Interviewer: The starting design is an 83-residue minibinder against ribosome modulation factor from Saccharophagus degradans.

Target: MKRQKRDHTSRAFTRGYQAGVEGRSRSLCPHSTGEIKQSWLTGWREGREDHWNGFNTLAQVQRISNIS

Starting binder: SIPQQIMDLIPRSRAVLATGSPDEVRRMIRETDSLLRSTEASLIAAALDPDADPDDRLGLEVGRAIYQRHRRKFLLKLRALEQ

Predicted starting complex, target first:
Amino acid sequence: MKRQKRDHTSRAFTRGYQAGVEGRSRSLCPHSTGEIKQSWLTGWREGREDHWNGFNTLAQVQRISNIS
Amino acid sequence: SIPQQIMDLIPRSRAVLATGSPDEVRRMIRETDSLLRSTEASLIAAALDPDADPDDRLGLEVGRAIYQRHRRKFLLKLRALEQ
């Protein structure tokens, strides 16, 4: 059974962002190749920038996730 | 989708931040404003839906943070270009 390609890349992006905003290494990417890996790395880079910009961004993302 | 819109935006945004003209910067401000308005509408809808998928809401929050940061950078660049 195939999942929609967009669902996989969307989740990979969000997971990459979470790793980046927490300051984790990009070597933690769980994907070896393809669009899903590129999505994770793109999200990671964006999260890394928000990591550098401050703790408030990380706290807001985590707080909203816990509420829902 | 918000993640696909973010994926499409990011390389264009970075190119315009690096070497964009004032007109290109203004266009990116308008585009990020539109994306922010759409994202806020979706977040309001998700807040009213008790069955909303938390992963979808998280993706919207991530998109909002990214769009806000890129828009802020464009505003600073436009000010610098038009001193």

How does it sit?

Designer: Every structure and binding effect here is computed, not measured. Binder helices 1 and 3 lie against the target's helices. Binder I6, M7, I10 and I66 gather around target F13, while binder R14, R69, H70 and K73 face an acidic patch, target E46, E49 and D50.

Interviewer: That is our first template. Binder M7 touches target F13, S39 and T42, binder P54 meets target S68, and binder G59 grazes target T14. Are M7I, P54E and G59S likely to strengthen binding?

Designer: No, they are predicted to be neutral, so the template stays. Isoleucine keeps only target F13, glutamate brushes target I67, and serine hydrogen-bonds to target T14. Gains and losses may cancel.

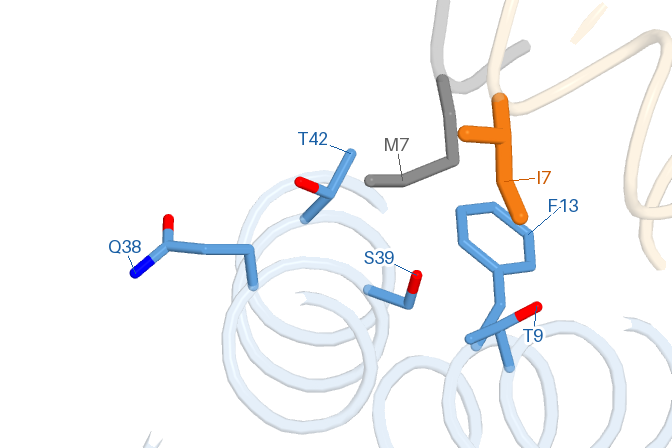
M7I near target F13, S39 and T42, with the old side chain gray, the new one orange and target residues blue. These views use one predicted model apiece and draw its polar contacts as dashes; some don't hold up in repeat predictions, and the text doesn't count them.

Interviewer: Binder P3 rests on target S10, binder I6 on target F13, and binder I10 on target F13, T42 and E46. Would P3H, I6W and I10N hurt?

Designer: Yes, they're predicted to hurt. Both new rings reach target F13, and tryptophan hydrogen-bonds to target E46. But binder positions 7 and 10 lose target F13, probably loosening the hydrophobic cluster.

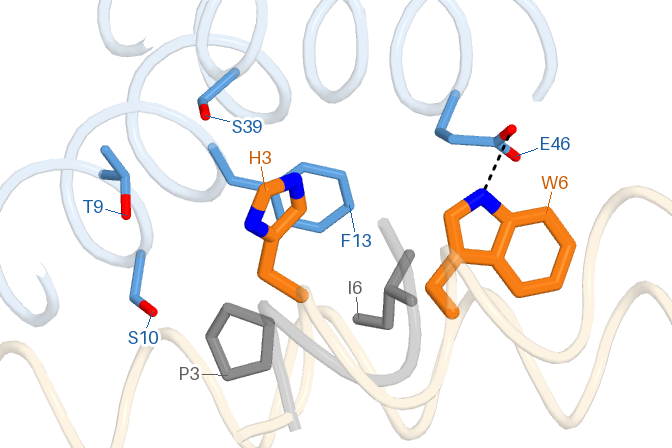
P3H and I6W near target S10, F13 and E46.

Interviewer: Binder S1 grazes target S10, binder I66 touches target F13, Y17 and E46, and binder R69 forms salt bridges across the acidic patch. Is binding better with S1Q, I66V and R69L?

Designer: No, about the same in the prediction. Glutamine and valine keep the old partners, and leucine lies against target E49 and D50. A new bridge from binder R14 to target E49 may offset the lost ones.

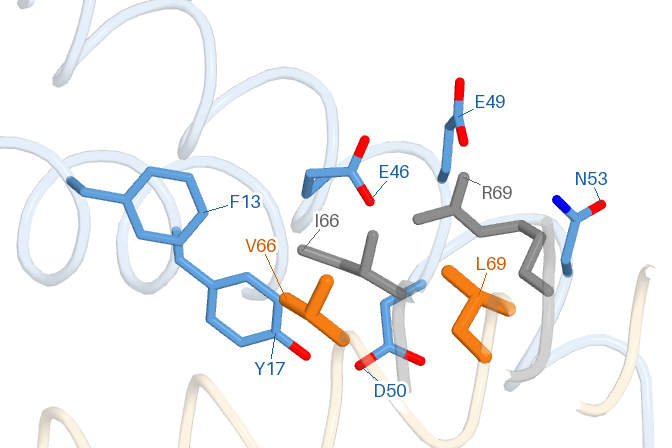
R69L and I66V near target F13, Y17, E46, E49 and D50.

Interviewer: Binder R14 pairs with target E46 but presses against target R45. Binder G59 grazes target T14, and binder V62 touches target Y17. Do R14K, G59A and V62A make a weaker binder?

Designer: Not weaker; predicted stronger, in fact, and this becomes the template. Lysine only brushes target E46, and the alanines keep the old partners. Less repulsion from target R45 might contribute, though no edit is isolated.

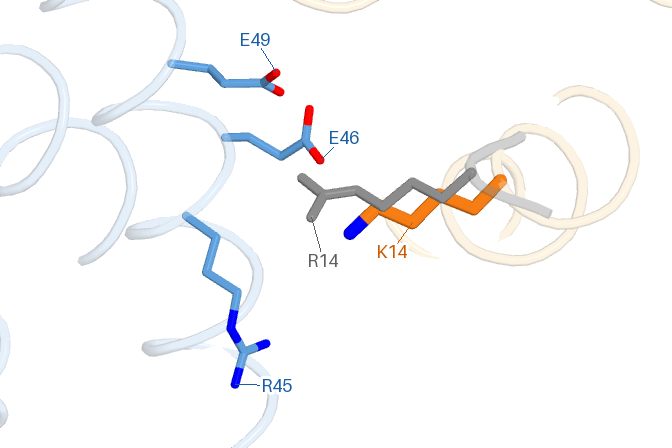
R14K near target R45, E46 and E49.

Interviewer: Binder D55 now pairs with target R15, while binder D8 and F74 have no lasting target contact. Do D8A, D55E and F74L help or hurt?

Designer: Neither, as modelled. Glutamate preserves the charge and the bridge, and the other two remain outside the interface, which probably explains it.

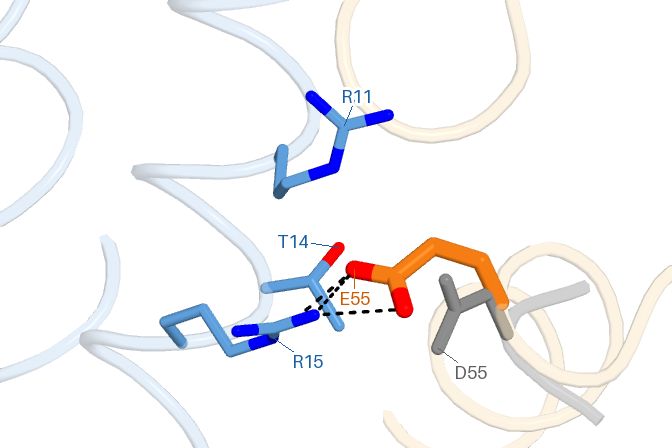
D55E near target R11, T14 and R15.

Interviewer: Binder Q4 skims target R6 and S10, and binder I66 sits against target F13, Y17 and E46. With Q4D and I66R, is binding increased, decreased or unchanged?

Designer: Predicted to be greatly decreased. No reliable pose emerges, so the new contacts are unknown. A charge inside the hydrophobic cluster is a plausible cause.

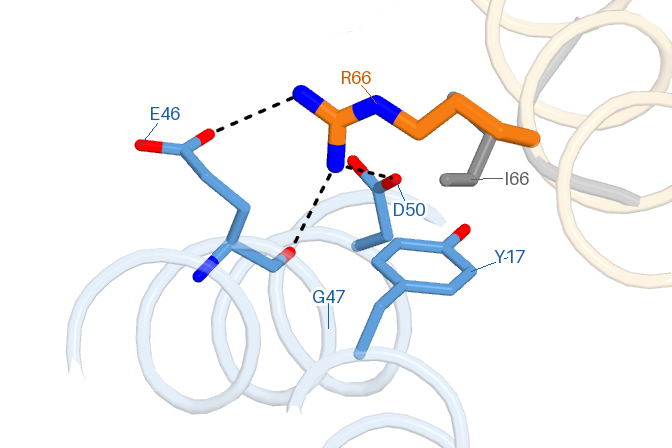
I66R near target Y17, E46 and D50, with the old binder laid onto the new pose.

Interviewer: Again, binder Q4 skims target R6 and S10, binder D55 pairs with target R15, and binder F74 has no steady partner. Are Q4E, D55E and F74L likely to strengthen binding?

Designer: No, the prediction is neutral. Binder E4 bridges to target R6, and binder E55 to target R11 and R15. Such pairs may earn little because water competes for the charges.

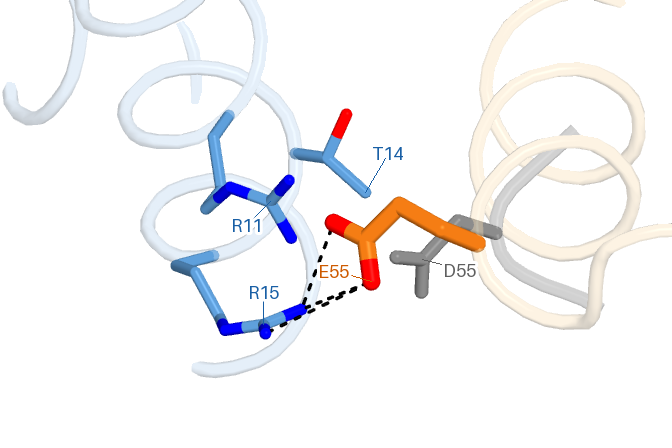
D55E beside target R11, T14 and R15.

Interviewer: Binder K73 pairs with target E49. Would K73N, together with the same Q4E and D55E, hurt how the binder sticks?

Designer: No, it's predicted to help slightly, and all three enter the template. The glutamates bridge to those arginines again, while binder N73 leaves the interface and binder R69 loses its bridge to target E49. The contacts don't clearly explain why this beats the previous step.

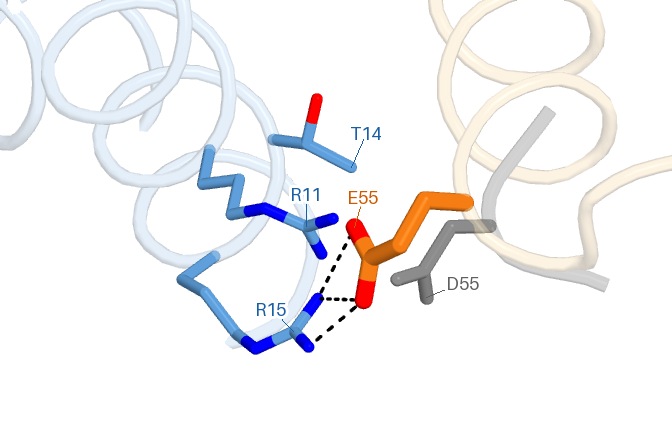
D55E with target R11, T14 and R15.

Interviewer: Binder S42, F74 and R79 have no steady target partners. Is binding better with S42A, F74L and R79A?

Designer: No, far worse in the prediction. The new residues stay outside the interface, yet the pose shifts and binder P3 and I6 lose target F13. The effect may pass through the binder's own fold.

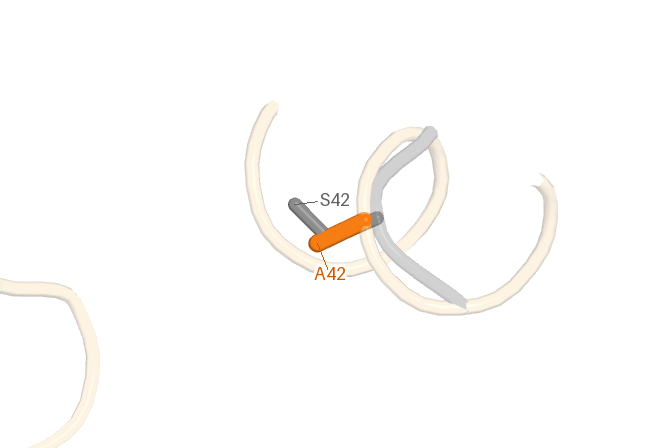
S42A, with the old binder laid onto the new pose and no target residue close enough to draw.

Interviewer: Binder I10 touches target F13 and E46, and binder R69 bridges to target E46 and D50. Do I10R and R69H make a weaker binder?

Designer: Yes, a much weaker one is predicted. In a different pose, arginine takes the acidic patch and histidine meets target V21. The new salt bridges apparently cannot replace the original arrangement.

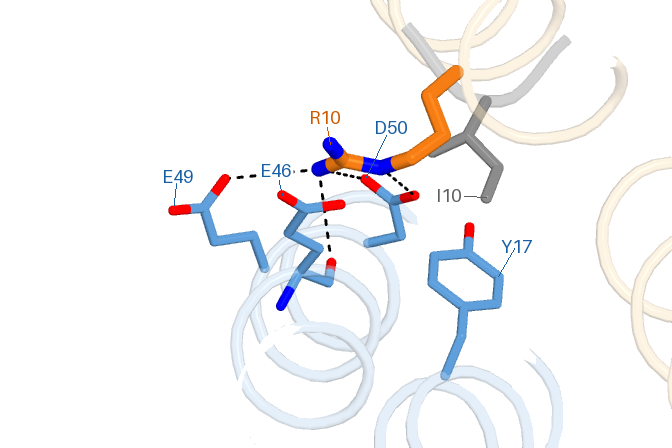
I10R near target Y17, E46, E49 and D50, with the old binder laid onto the new pose.

Interviewer: Binder A65 brushes target Y17 and D50, beside binder I66 on target F13, Y17 and E46. Do A65N and I66H help or hurt?

Designer: They hurt predicted binding badly. Asparagine hydrogen-bonds to target Y17 and histidine to target E46, seemingly a poor exchange for isoleucine's nonpolar packing.

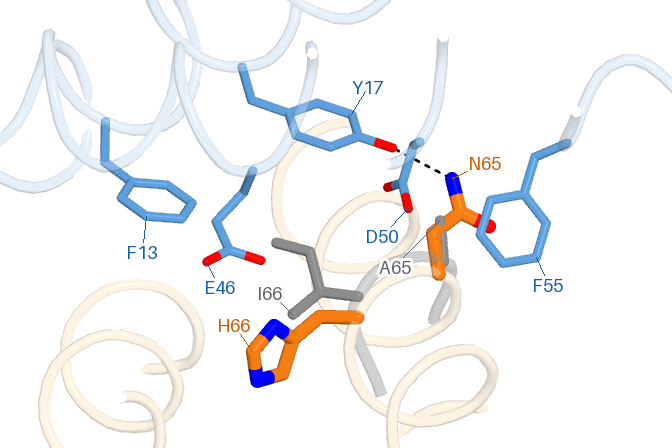
I66H and A65N near target F13, Y17, E46 and D50.

Interviewer: Binder E4 pairs with target R6, binder M7 touches target F13 and S39, and binder E55 bridges to target R11 and R15. How would you classify binding with E4A, M7I and E55D?

Designer: Decreased, as computed. Isoleucine and aspartate keep those partners, but the bridge to target R6 goes, and binder I10 slips off target F13. Either loss could matter.

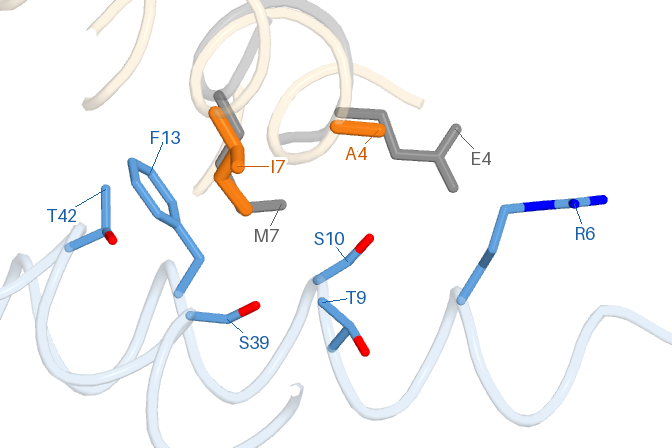
M7I and E4A near target R6, F13 and S39.

Interviewer: Binder I10 lies against target F13 and E46, and binder K14 now pairs with the latter. Are I10V and K14T likely to strengthen binding?

Designer: No, they're predicted to weaken it sharply. Valine touches target T42 and E46 but misses F13, and threonine loses the bridge. Both may be too short.

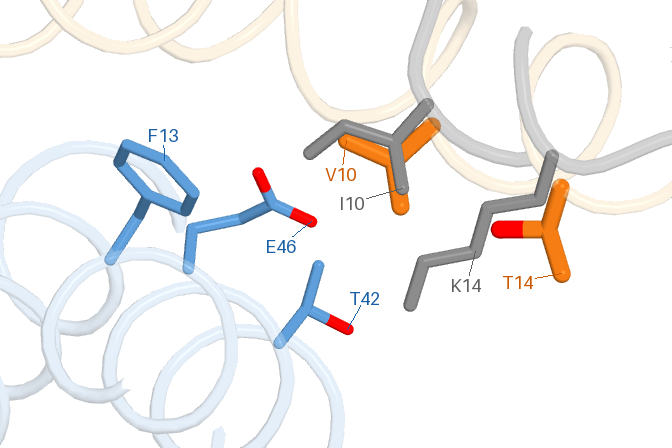
I10V and K14T near target F13, T42 and E46.

Interviewer: Binder I6 touches target F13, and binder E55 pairs with target R11 and R15. Would I6M and E55D hurt?

Designer: Yes, they're expected to hurt. Those contacts survive, although binder S1 loses a hydrogen bond to target S10. The cause is unclear.

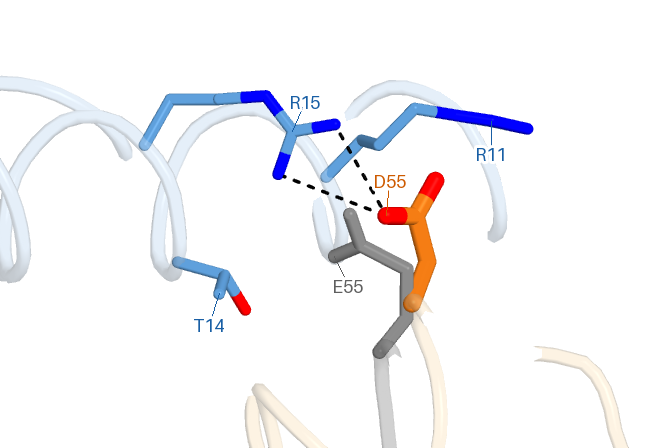
E55D near target R11, T14 and R15.

Interviewer: Binder H70 hydrogen-bonds to target E46, binder E4 pairs with target R6, and binder M7 meets target F13 and S39. Is binding better with E4A, M7I and H70R?

Designer: No, it's modelled as far worse. Arginine bridges to target E46, but alanine loses its partner, binder I7 only grazes target F13 and T42, and binder I10 leaves target F13. The longer arginine may unsettle the cluster.

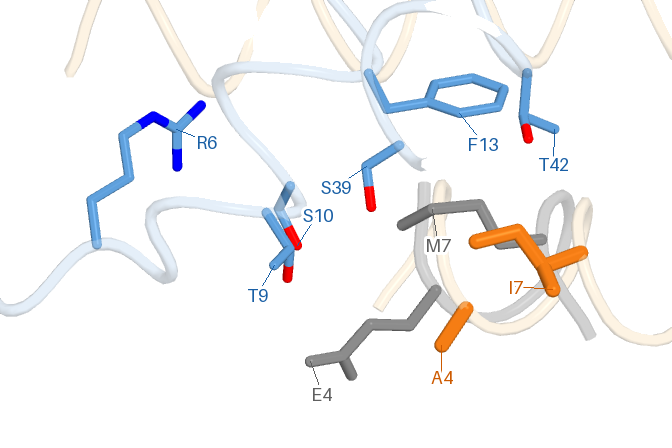
M7I and E4A near target R6, F13 and T42.

Interviewer: Binder M7 touches target F13 and S39, binder A59 skims target T14, and binder R69 holds the acidic patch. Do M7S, A59L and R69N weaken the binder?

Designer: Yes, it's predicted to be weaker. The pose changes, with leucine against target R11 and T14, asparagine against target V21, and serine out of contact. Giving up both packing and salt bridges probably costs the original fit.

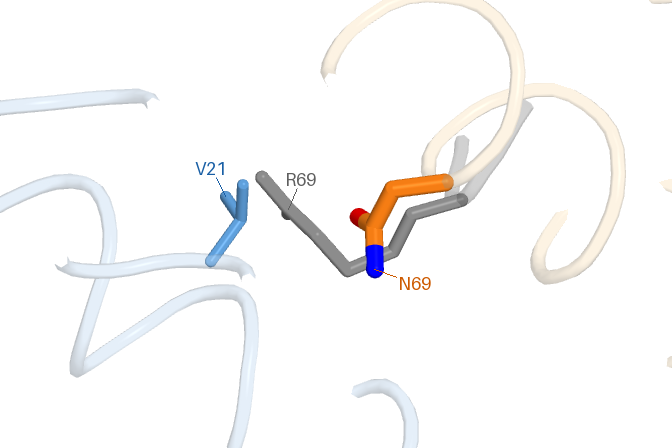
R69N near target V21, with the old binder laid onto the new pose.

Interviewer: Binder L9 and L76 make no lasting target contact. Do L9F and L76A help or hurt?

Designer: They help slightly in the prediction, and both join the template. Neither new residue engages the target, so the contacts don't explain the gain.

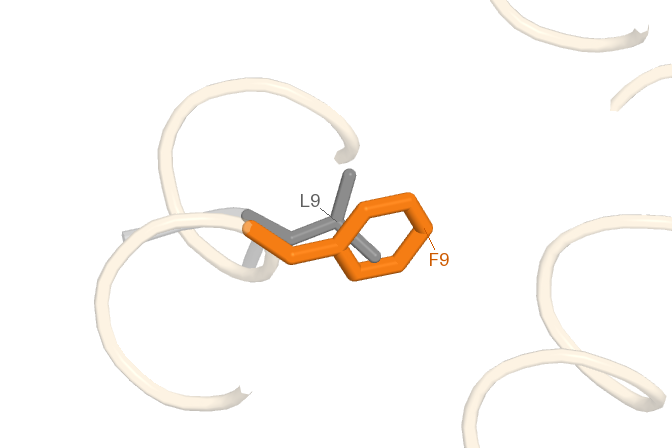
L9F, with no target residue close enough to draw.

Interviewer: Binder I10 touches target F13 and E46, binder S34 has no steady partner, and binder L58 brushes target T14, R15 and Q18. How would you classify binding with I10T, S34A and L58I?

Designer: Greatly decreased, as modelled. Alanine stays out of contact, and isoleucine meets target T14. Threonine hydrogen-bonds to target R45, but both it and binder M7 lose target F13, again suggesting a disrupted cluster.

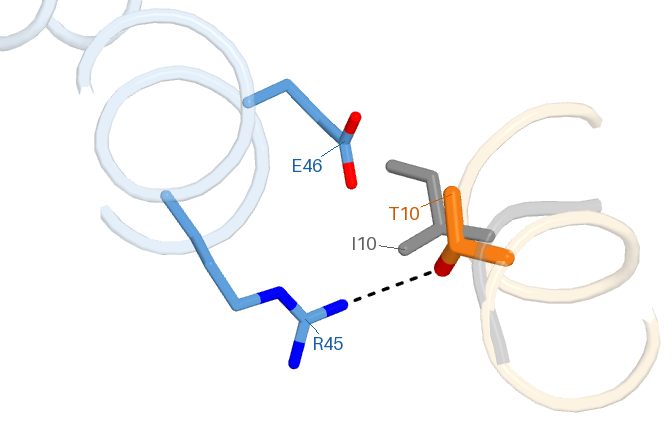
I10T near target R45 and E46, with the old binder laid onto the new pose.

Interviewer: Which design comes out best overall?

Designer: The template carrying Q4E, L9F, R14K, D55E, G59A, V62A, K73N and L76A. It is predicted to bind far better than the start, with a confidently modelled interface.

Final binder: SIPEQIMDFIPRSKAVLATGSPDEVRRMIRETDSLLRSTEASLIAAALDPDADPEDRLALEAGRAIYQRHRRNFLAKLRALEQ

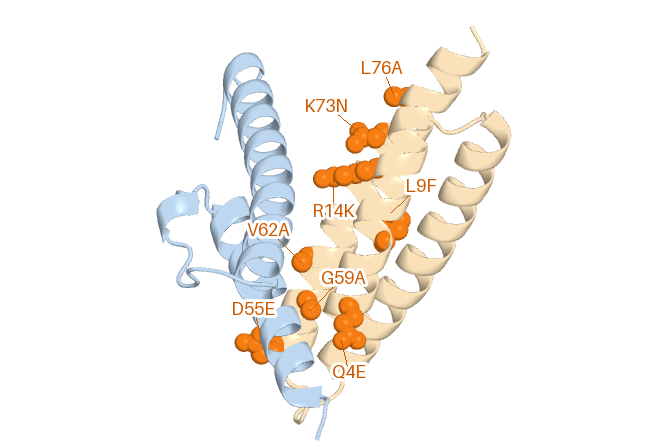
The final complex, with the target pale blue, the binder pale orange and side chains that differ from the start as orange spheres.

Interviewer: What does this target want from a binder?

Designer: The predictions favor nonpolar side chains around target F13 and Y17, supplied by binder P3, I6, M7, I10, A62 and I66. Every step replacing binder I10 fares worse, as do those putting arginine or histidine at binder position 66, where valine is tolerated. These edits all come in combinations, so individual blame is uncertain.

Around that cluster, they favor binder K14, R69 and H70 facing the acidic patch, and glutamates at binder positions 4 and 55 facing target arginines. The bridges from binder R69 appear negotiable, since a step placing leucine there holds level. Above all, the predictions argue against trading packing on target F13 for extra polar contacts, or assuming that edits outside the interface are harmless.